Designing a minibinder against a streptococcal HNH protein

The target was a Streptococcus protein with an HNH endonuclease signature motif, possibly just one domain of it: MKDATRQDLTNQFVESSFNGNLIKEYVKDVKLNTNRNIPNNQIEELKNTLRLREYEKISPVEVAKHRAEFNRLKNSLIDEWELKTGQTWPTYSEDVIGTNGNVVRKAGSKYDAHHIIENSYGGNNEWWNIHPARFPNEHQAGIHRAGSPARELFN

The starting design was a minibinder of 77 residues: QLSYEEYYKMLKAQKPILEKEYKIALKKVGPGDPQVQDMKLLMDVIKEFLEYEGYPDEAKELLLAAKELMEKIKKNN

A model of the two together, with the target as the first chain:
Amino acid sequence: MKDATRQDLTNQFVESSFNGNLIKEYVKDVKLNTNRNIPNNQIEELKNTLRLREYEKISPVEVAKHRAEFNRLKNSLIDEWELKTGQTWPTYSEDVIGTNGNVVRKAGSKYDAHHIIENSYGGNNEWWNIHPARFPNEHQAGIHRAGSPARELFN
Amino acid sequence: QLSYEEYYKMLKAQKPILEKEYKIALKKVGPGDPQVQDMKLLMDVIKEFLEYEGYPDEAKELLLAAKELMEKIKKNN
């Protein structure tokens, strides 16, 4: 292990587009901000994809296409997520009103799906890459707050 | 350059106009046409952008996508 430690760090850096320690901090921060666990089977899928695939930032229009694909798959992905994690995807108990007085999330609708590997990097539309996060406190003001691990990773 | 609030107001006002244009194009040339697909994507982007009311940092990428799509559609008309 001693001689392989330097090679492991070099291989980790070459094999991953993201800093491994920062990823661990990020996953912890996601769990903390949502008060919701990410189970081991989901963590293992994330580890596997990060070892096998290099993620790069994609153009805004390509992000939009990726979001549109997710929206078509959303219900089936959430059903699979519930099956695989044993958790229930939460819904809004009341309308969420934006700063201009508009309803931005309707009562009864599902919480926003946070892509753990973000859409801006083409993060997979798979059950293991989504996590429910309430708009805005858990998601925009939580996971994506200024100075967060997510912002450092996915700048 | 327009502020986030000015873009929000502009896109909110444009949304029903763009929806009407989309429906006309969809009926005329069908859902497989690349410009109809770009118009649908633009509608999806605007919808999401408006749902991020009050969070301009999170809406920035959606705004950039909307601008790019509007320019692409304009060029092809």

On the target, the site comprised a helix running from Pro60 to Asn71, a loop from Gly98 to Arg105, and a patch including Phe135, Pro136, Gln140, His144 and Arg151. The binder met it mainly with its second and third helices and the loop between them. Every structure and outcome here was predicted by computer, and none was checked in the laboratory. Each variant was built from the current lead, initially the starting design, and compared with it.

Variant 1. In Tyr8Phe/Glu58Asp, the binder's Tyr8 had hydrogen-bonded to target Asn102, while Glu58, in helix 3, lay against target Gln140 and hydrogen-bonded to His144. The pair was predicted to stabilize the complex and became the current lead. Phe8 made no lasting contact, but Asp58 kept both partners, suggesting that a shorter acid was enough to reach the histidine. Neither edit could be credited alone.

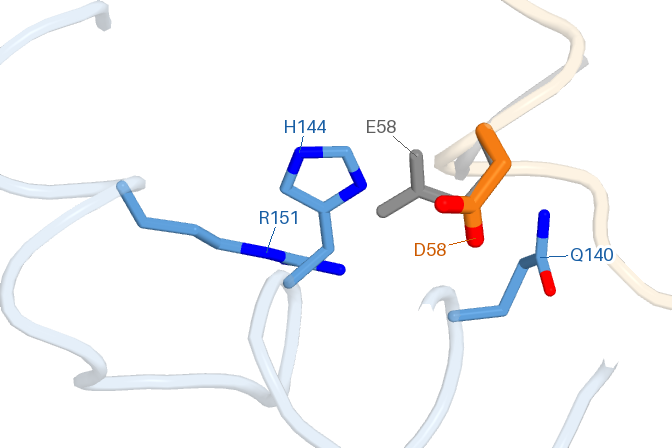
Glu58Asp is shown near target Gln140, His144 and Arg151, with the old side chain gray, the new one orange and target residues blue. Each close-up shows one of several predicted models, with close polar atoms joined by dashes; the text follows the consensus of the predictions, so the two can differ.

Variant 2. Leu41Trp/Gly54Asn changed a helix 2 leucine resting on target Ala64 and Lys65, and a loop glycine with no regular partner. Binding was predicted to diminish sharply, and no reliable binding arrangement emerged. Tryptophan may have crowded the target helix, or the loop may have needed glycine's flexibility.

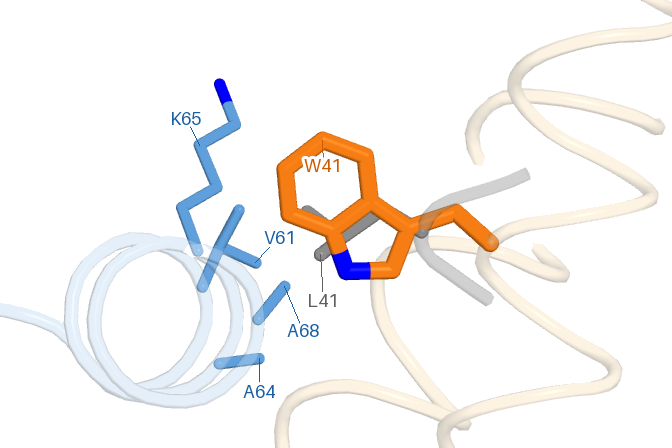
Leu41Trp is shown with target Val61, Ala64, Lys65 and Ala68.

Variant 3. Asp57Asn/Asp58Lys replaced the binder's salt bridge partner for target Arg151 and its hydrogen bond partner for His144. A large destabilization of the complex was predicted. The binder shifted, Asn57 lost contact, and Lys58 turned to target Phe135 and Pro136. Trading two acids for a net positive charge probably suited this arginine-bearing patch poorly.

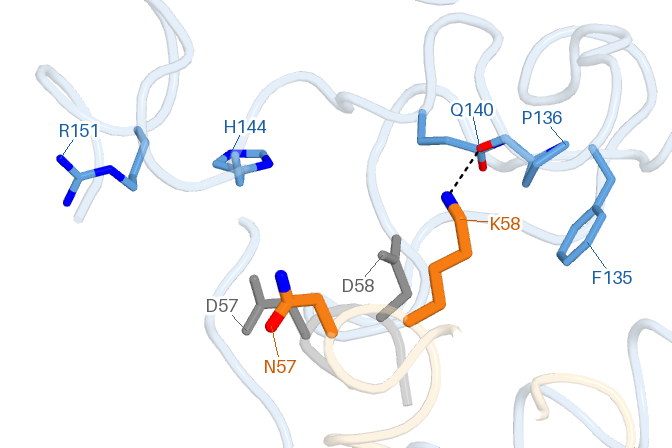
Asp57Asn/Asp58Lys is shown with target Phe135, Pro136, Gln140, His144 and Arg151.

Variant 4. Glu51Ala/Leu62His altered two marginal contacts: Glu51, in helix 2, grazed target Arg105 and Phe135, and Leu62, in helix 3, grazed target Arg67. These edits were predicted to boost binding greatly and were carried forward. The backbone of Ala51 hydrogen-bonded to Arg105, His62 settled against Arg67, and the binder's Lys12 and Glu53 gained contacts with the target loop. Alanine may have allowed a closer approach, and histidine offered a flat, polar face to arginine, though their contributions were not separated.

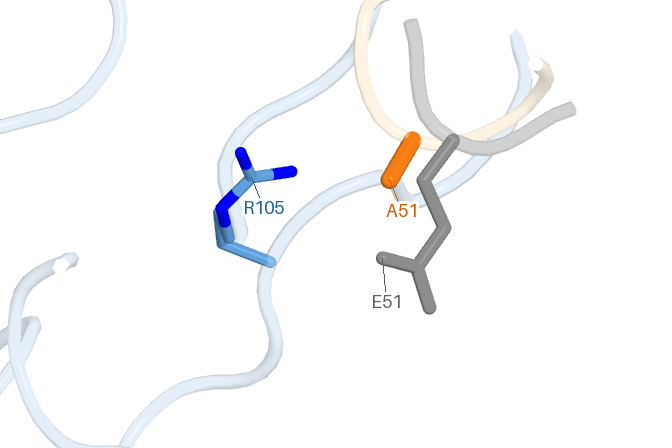
Glu51Ala is shown beside target Arg105.

Variant 5. Tyr52Glu/Glu53Lys fell in the binder's loop, where Tyr52 touched target Phe135 and Gln140, and Glu53 hydrogen-bonded to target Asn102 and the backbone of Thr99, Asn100 and Gly101. The complex was predicted to be strongly destabilized. The binder moved, leaving both new residues only brushing target Val104 and Arg105. Lysine cannot accept hydrogen bonds as a carboxylate does, which likely contributed.

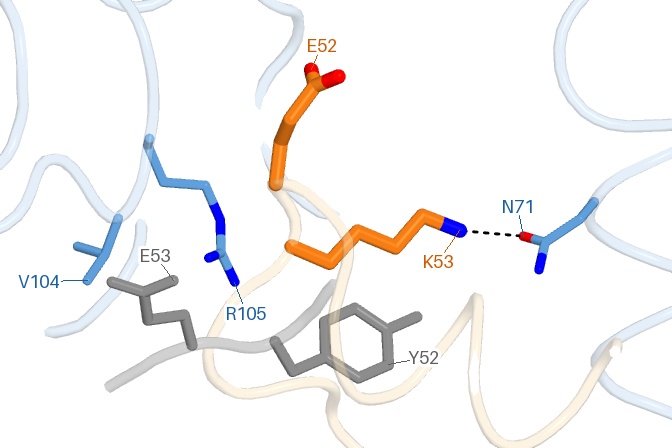
Tyr52Glu/Glu53Lys is shown with target Asn71, Val104 and Arg105, the old binder laid onto the new pose.

Variant 6. Leu41Ala/Ala51Val involved the leucine against target Ala64 and Lys65 and the alanine whose backbone bonded to target Arg105. Predicted binding diminished steeply, with no dependable placement of the binder. Alanine may have left a gap at position 41, while branched valine may have fitted poorly into helix 2.

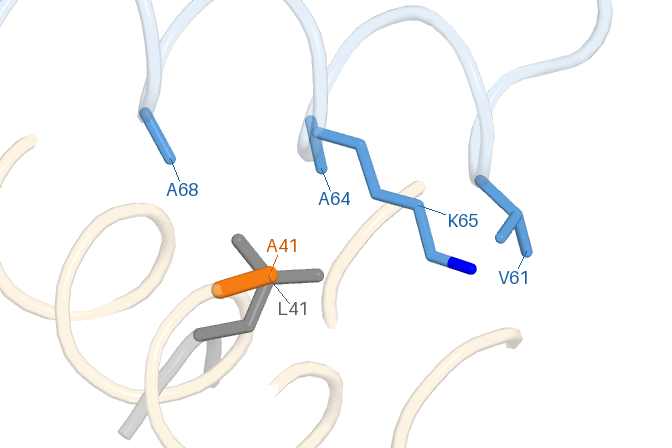
Leu41Ala is shown with target Val61, Ala64, Lys65 and Ala68.

Variant 7. Glu53Tyr/Asp58Thr exchanged the acids bonded to the target's Thr99–Asn102 stretch and to its His144. This was predicted to destabilize the complex. Tyr53 merely leaned on target Asn100, and Thr58 scarcely reached Gln140. The hydrogen bonds of both acids were gone, suggesting that hydroxyl groups were poor substitutes here.

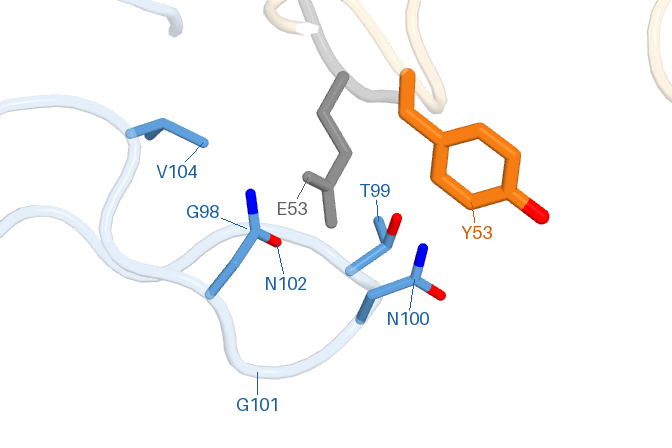
Glu53Tyr is shown with target Gly98 through Asn102 and Val104.

Variant 8. In Val45Leu/Glu68Met, the binder's Val45 had sat against target Ala64, and its Glu68 against target Val61. The prediction was for greatly diminished binding, and the model could not place the binder with confidence. Leucine may have been too large opposite Ala64, although the methionine could also have been responsible.

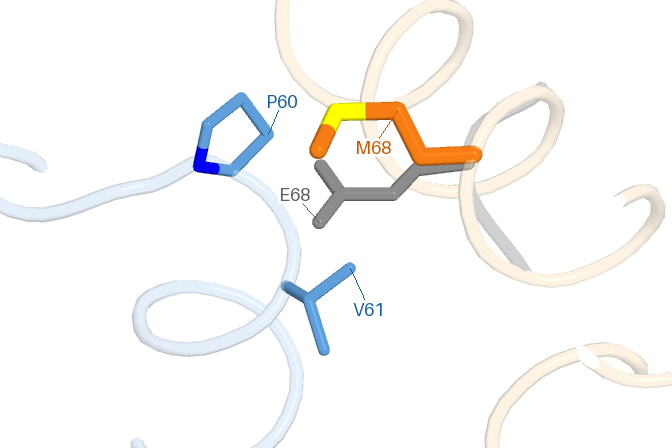
Glu68Met is shown near target Pro60 and Val61, the variant laid onto the earlier design's pose.

Variant 9. Ile24Glu/Tyr52Val paired a helix 1 residue that had no steady target contact with the loop tyrosine touching target Phe135 and Gln140. Binding was predicted to get a boost, and this became the current lead. Glu24 stayed clear of the target, while Val52 kept only Gln140. The aromatic ring was evidently dispensable, but the contacts did not explain the gain.

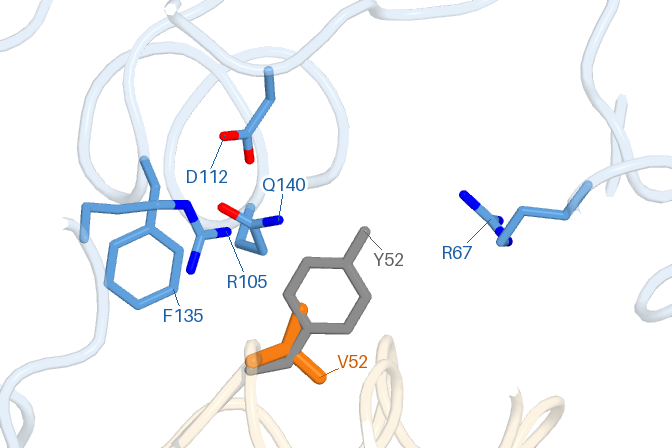
Tyr52Val is shown with target Arg67, Arg105, Asp112, Phe135 and Gln140.

Variant 10. Phe8Lys/Ala51Arg replaced a phenylalanine skimming target Asn100 and Asn102, and the alanine bonded through its backbone to target Arg105. Together they were predicted to diminish binding. Lys8 remained peripheral, and the binder's Lys12 lost its bond to Asn102. Arg51 kept the backbone bond but brought positive charge close to Arg105, a plausible source of repulsion.

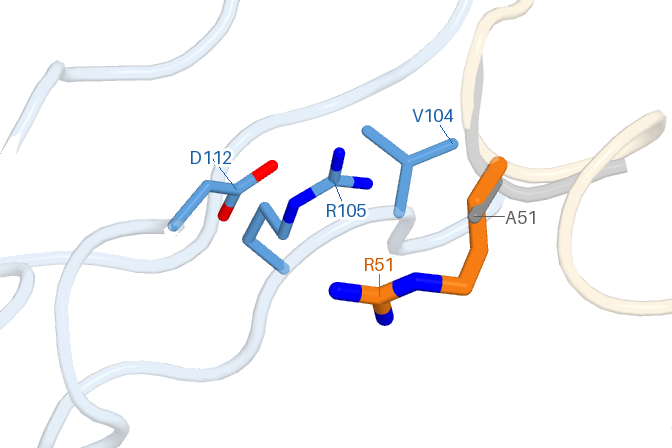
Ala51Arg is shown with target Val104, Arg105 and Asp112.

Variant 11. Glu5Gln/Leu69Tyr changed a helix 1 residue hydrogen-bonded to target Asn100 and a helix 3 leucine against target Val61. The complex was predicted to be severely destabilized, and its arrangement was left uncertain. Glutamine can still form hydrogen bonds, so the bulky tyrosine seemed the likelier cause.

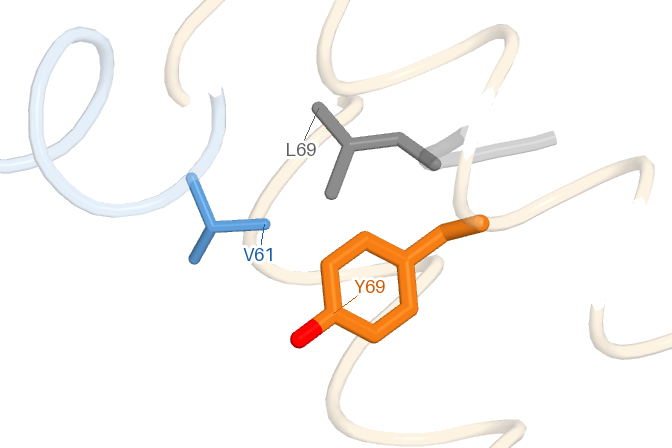
Leu69Tyr is shown beside target Val61.

Variant 12. Glu5Asn/Leu41Phe again altered the partner of target Asn100, along with the leucine on target Ala64 and Lys65. Diminished binding was predicted. Phe41 kept leucine's partners, but the shorter Asn5 lost its bond, and the binder's Val52 and Glu53 gave up some contacts. The ring seemed to fit, though perhaps at the cost of nudging the binder's loop.

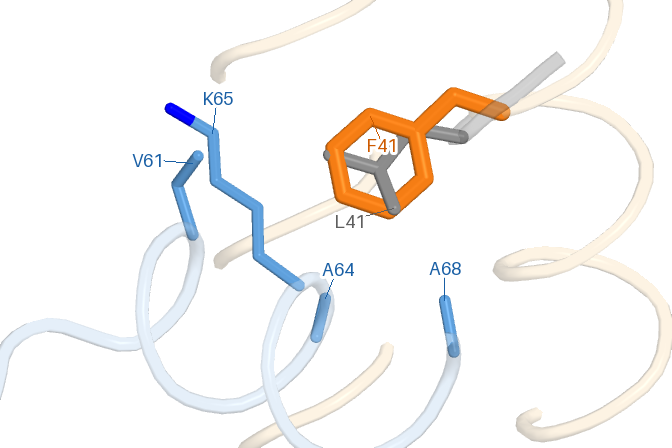
Leu41Phe is shown with target Val61, Ala64, Lys65 and Ala68.

Variant 13. In Val52Leu/Asp57Asn, the valine had touched target Gln140 and the aspartate had formed a salt bridge with target Arg151. Predicted stability was essentially unchanged, so the current lead stayed. Leu52 reached both Gln140 and target Phe135, while Asn57 lay against Arg151 without the salt bridge. Either that bridge mattered little or leucine compensated, which pointed to Lys58 as the likelier problem in variant 3.

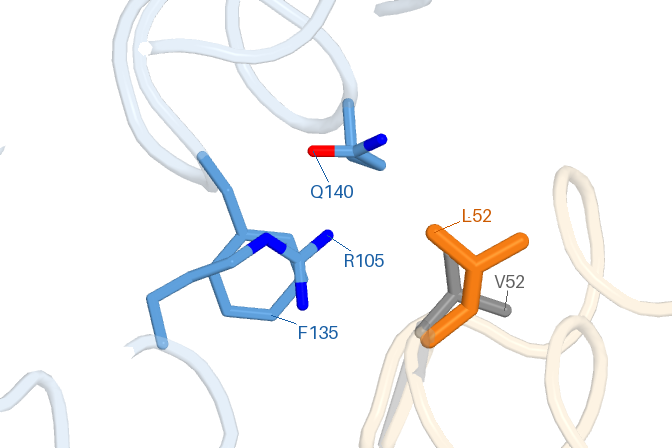
Val52Leu is shown with target Arg105, Phe135 and Gln140.

Variant 14. Glu61Asp/Ala65Asn lay in helix 3, where Glu61 touched target Val63 and formed a salt bridge with Arg67, and Ala65 nestled against target Pro60 and Val61. These edits were predicted to destabilize the complex greatly, and no trustworthy pose was found. Aspartate may have fallen short of the arginine, and asparagine may have been too large and polar for its nonpolar neighbors.

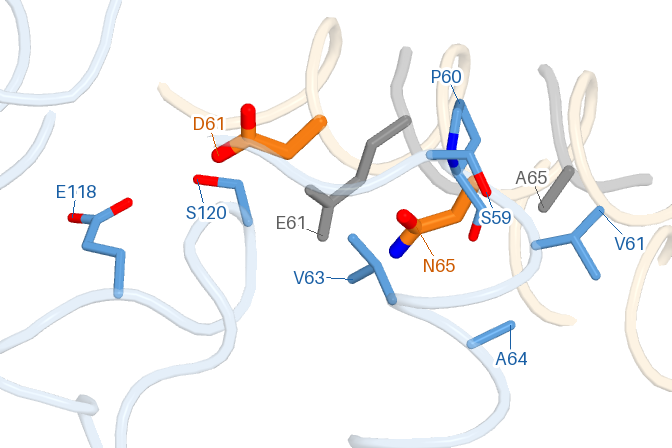
Glu61Asp/Ala65Asn is shown near target Pro60, Val61, Val63 and Ala64, the variant laid onto the earlier design's pose.

Variant 15. Asp44Leu/Glu68Asp changed a helix 2 aspartate just reaching target Ala68 and the glutamate lying on target Val61. Binding was predicted to diminish drastically, with the binder's position unresolved. Aspartate offers less hydrocarbon to cover a valine and favors helices less than glutamate, but Leu44 could equally have been at fault.

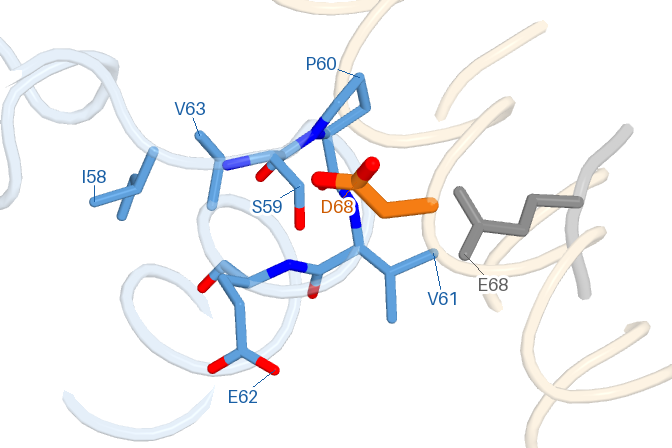
Glu68Asp is shown with target Ile58 through Val63, the variant laid onto the earlier design's pose.

Variant 16. Leu50Ile/Ala65Val involved a helix 2 leucine in faint contact with target Val104 and the alanine against target Pro60 and Val61. A major destabilization was predicted, and no convincing complex formed in the model. Both replacements branch close to the backbone, which helices tend to disfavor, and position 65 may have had room only for a methyl group.

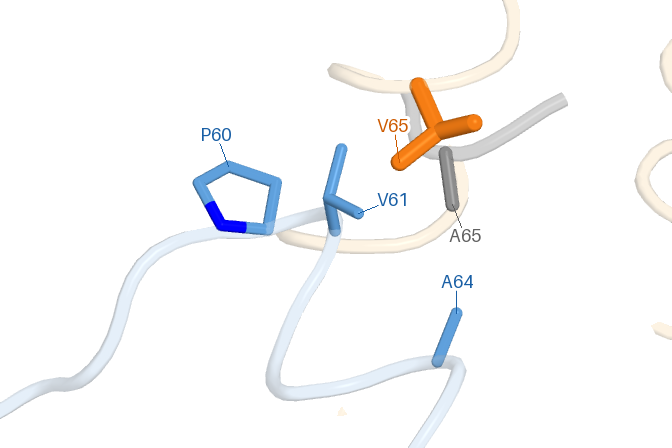
Ala65Val is shown with target Pro60, Val61 and Ala64.

Variant 17. In Tyr55Leu/Leu64Phe, the binder's loop tyrosine had spanned target Phe135, Pro136 and Gln140, and its Leu64 had rested on target Pro60. The pair was predicted to diminish binding substantially. Phe64 still met Pro60, but Leu55 lost Pro136, and the binder's Glu53 lost bonds to the target backbone. Tyrosine's broad ring may have helped hold the binder's loop in place.

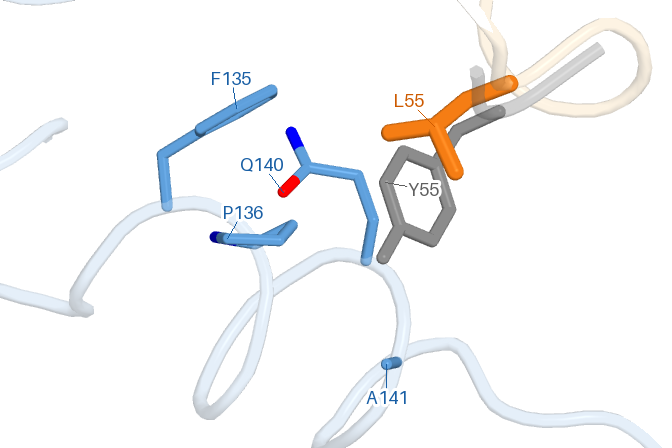
Tyr55Leu is shown with target Phe135, Pro136, Gln140 and Ala141.

Variant 18. Tyr55Asp/Ala65Asn changed that same tyrosine, together with the alanine facing target Pro60 and Val61. The complex was predicted to be much destabilized, and no pose could be relied on. Both edits put polar groups against largely nonpolar surfaces, probably an unfavorable exchange.

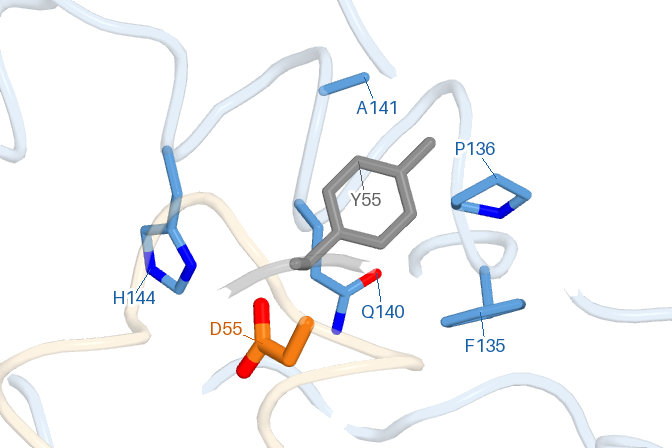
Tyr55Asp is shown near target Phe135, Pro136 and Gln140, the variant laid onto the earlier design's pose.

Variant 19. Val52Ala/Leu69Met replaced the valine on target Gln140 and the leucine on target Val61. Predicted binding was heavily diminished, without a well-defined complex. Alanine may have been too small to reach Gln140, or flexible methionine may have covered Val61 less snugly.

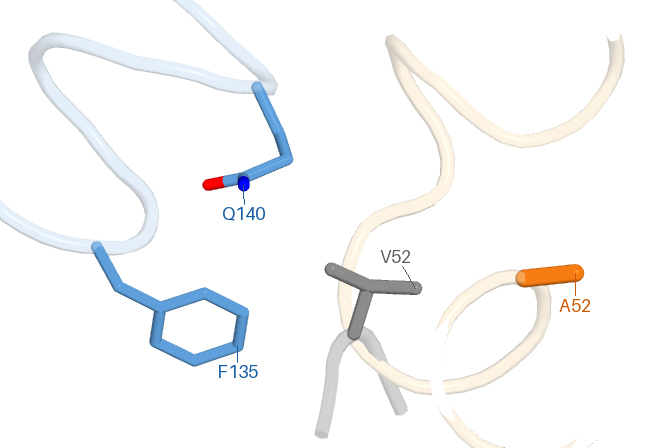
Val52Ala is shown near target Phe135 and Gln140, the variant laid onto the earlier design's pose.

The best design overall was variant 9, carrying Tyr8Phe/Ile24Glu/Glu51Ala/Tyr52Val/Glu58Asp/Leu62His. Its interface was modelled with confidence, and it was predicted to bind far better than the starting design.

Its sequence was: QLSYEEYFKMLKAQKPILEKEYKEALKKVGPGDPQVQDMKLLMDVIKEFLAVEGYPDDAKEHLLAAKELMEKIKKNN

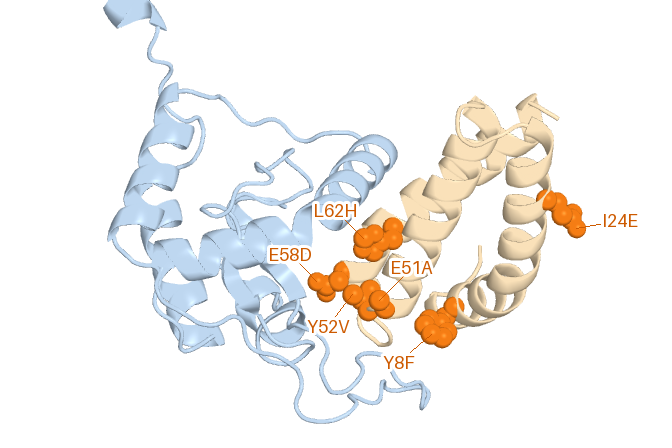
The final complex is shown with the target pale blue, the binder pale orange and the side chains that differ from the start as orange spheres.

Because edits came in pairs, the preferences at single positions remained inferences. Against the target's Pro60–Arg67 stretch, the predictions favored a close, mostly nonpolar fit from the binder's Leu41, Val45, Leu64, Ala65 and Leu69, with Glu68 lying along target Val61, and Glu61 and His62 meeting target Arg67. At the target's Gly98–Arg105 loop, they favored Glu53 as a hydrogen bond acceptor, supported by Glu5 and Lys12, and a small Ala51. At the remaining patch, they favored aromatic Tyr55 across target Phe135 and Pro136, valine or leucine at binder position 52, and a short acid at 58 for target His144, while the charge at 57 appeared less essential. They argued against positive charge at binder positions 51, 53 and 58, against losing the ring at 55, against anything larger than alanine at 65, and against resizing the other side chains that faced the target helix.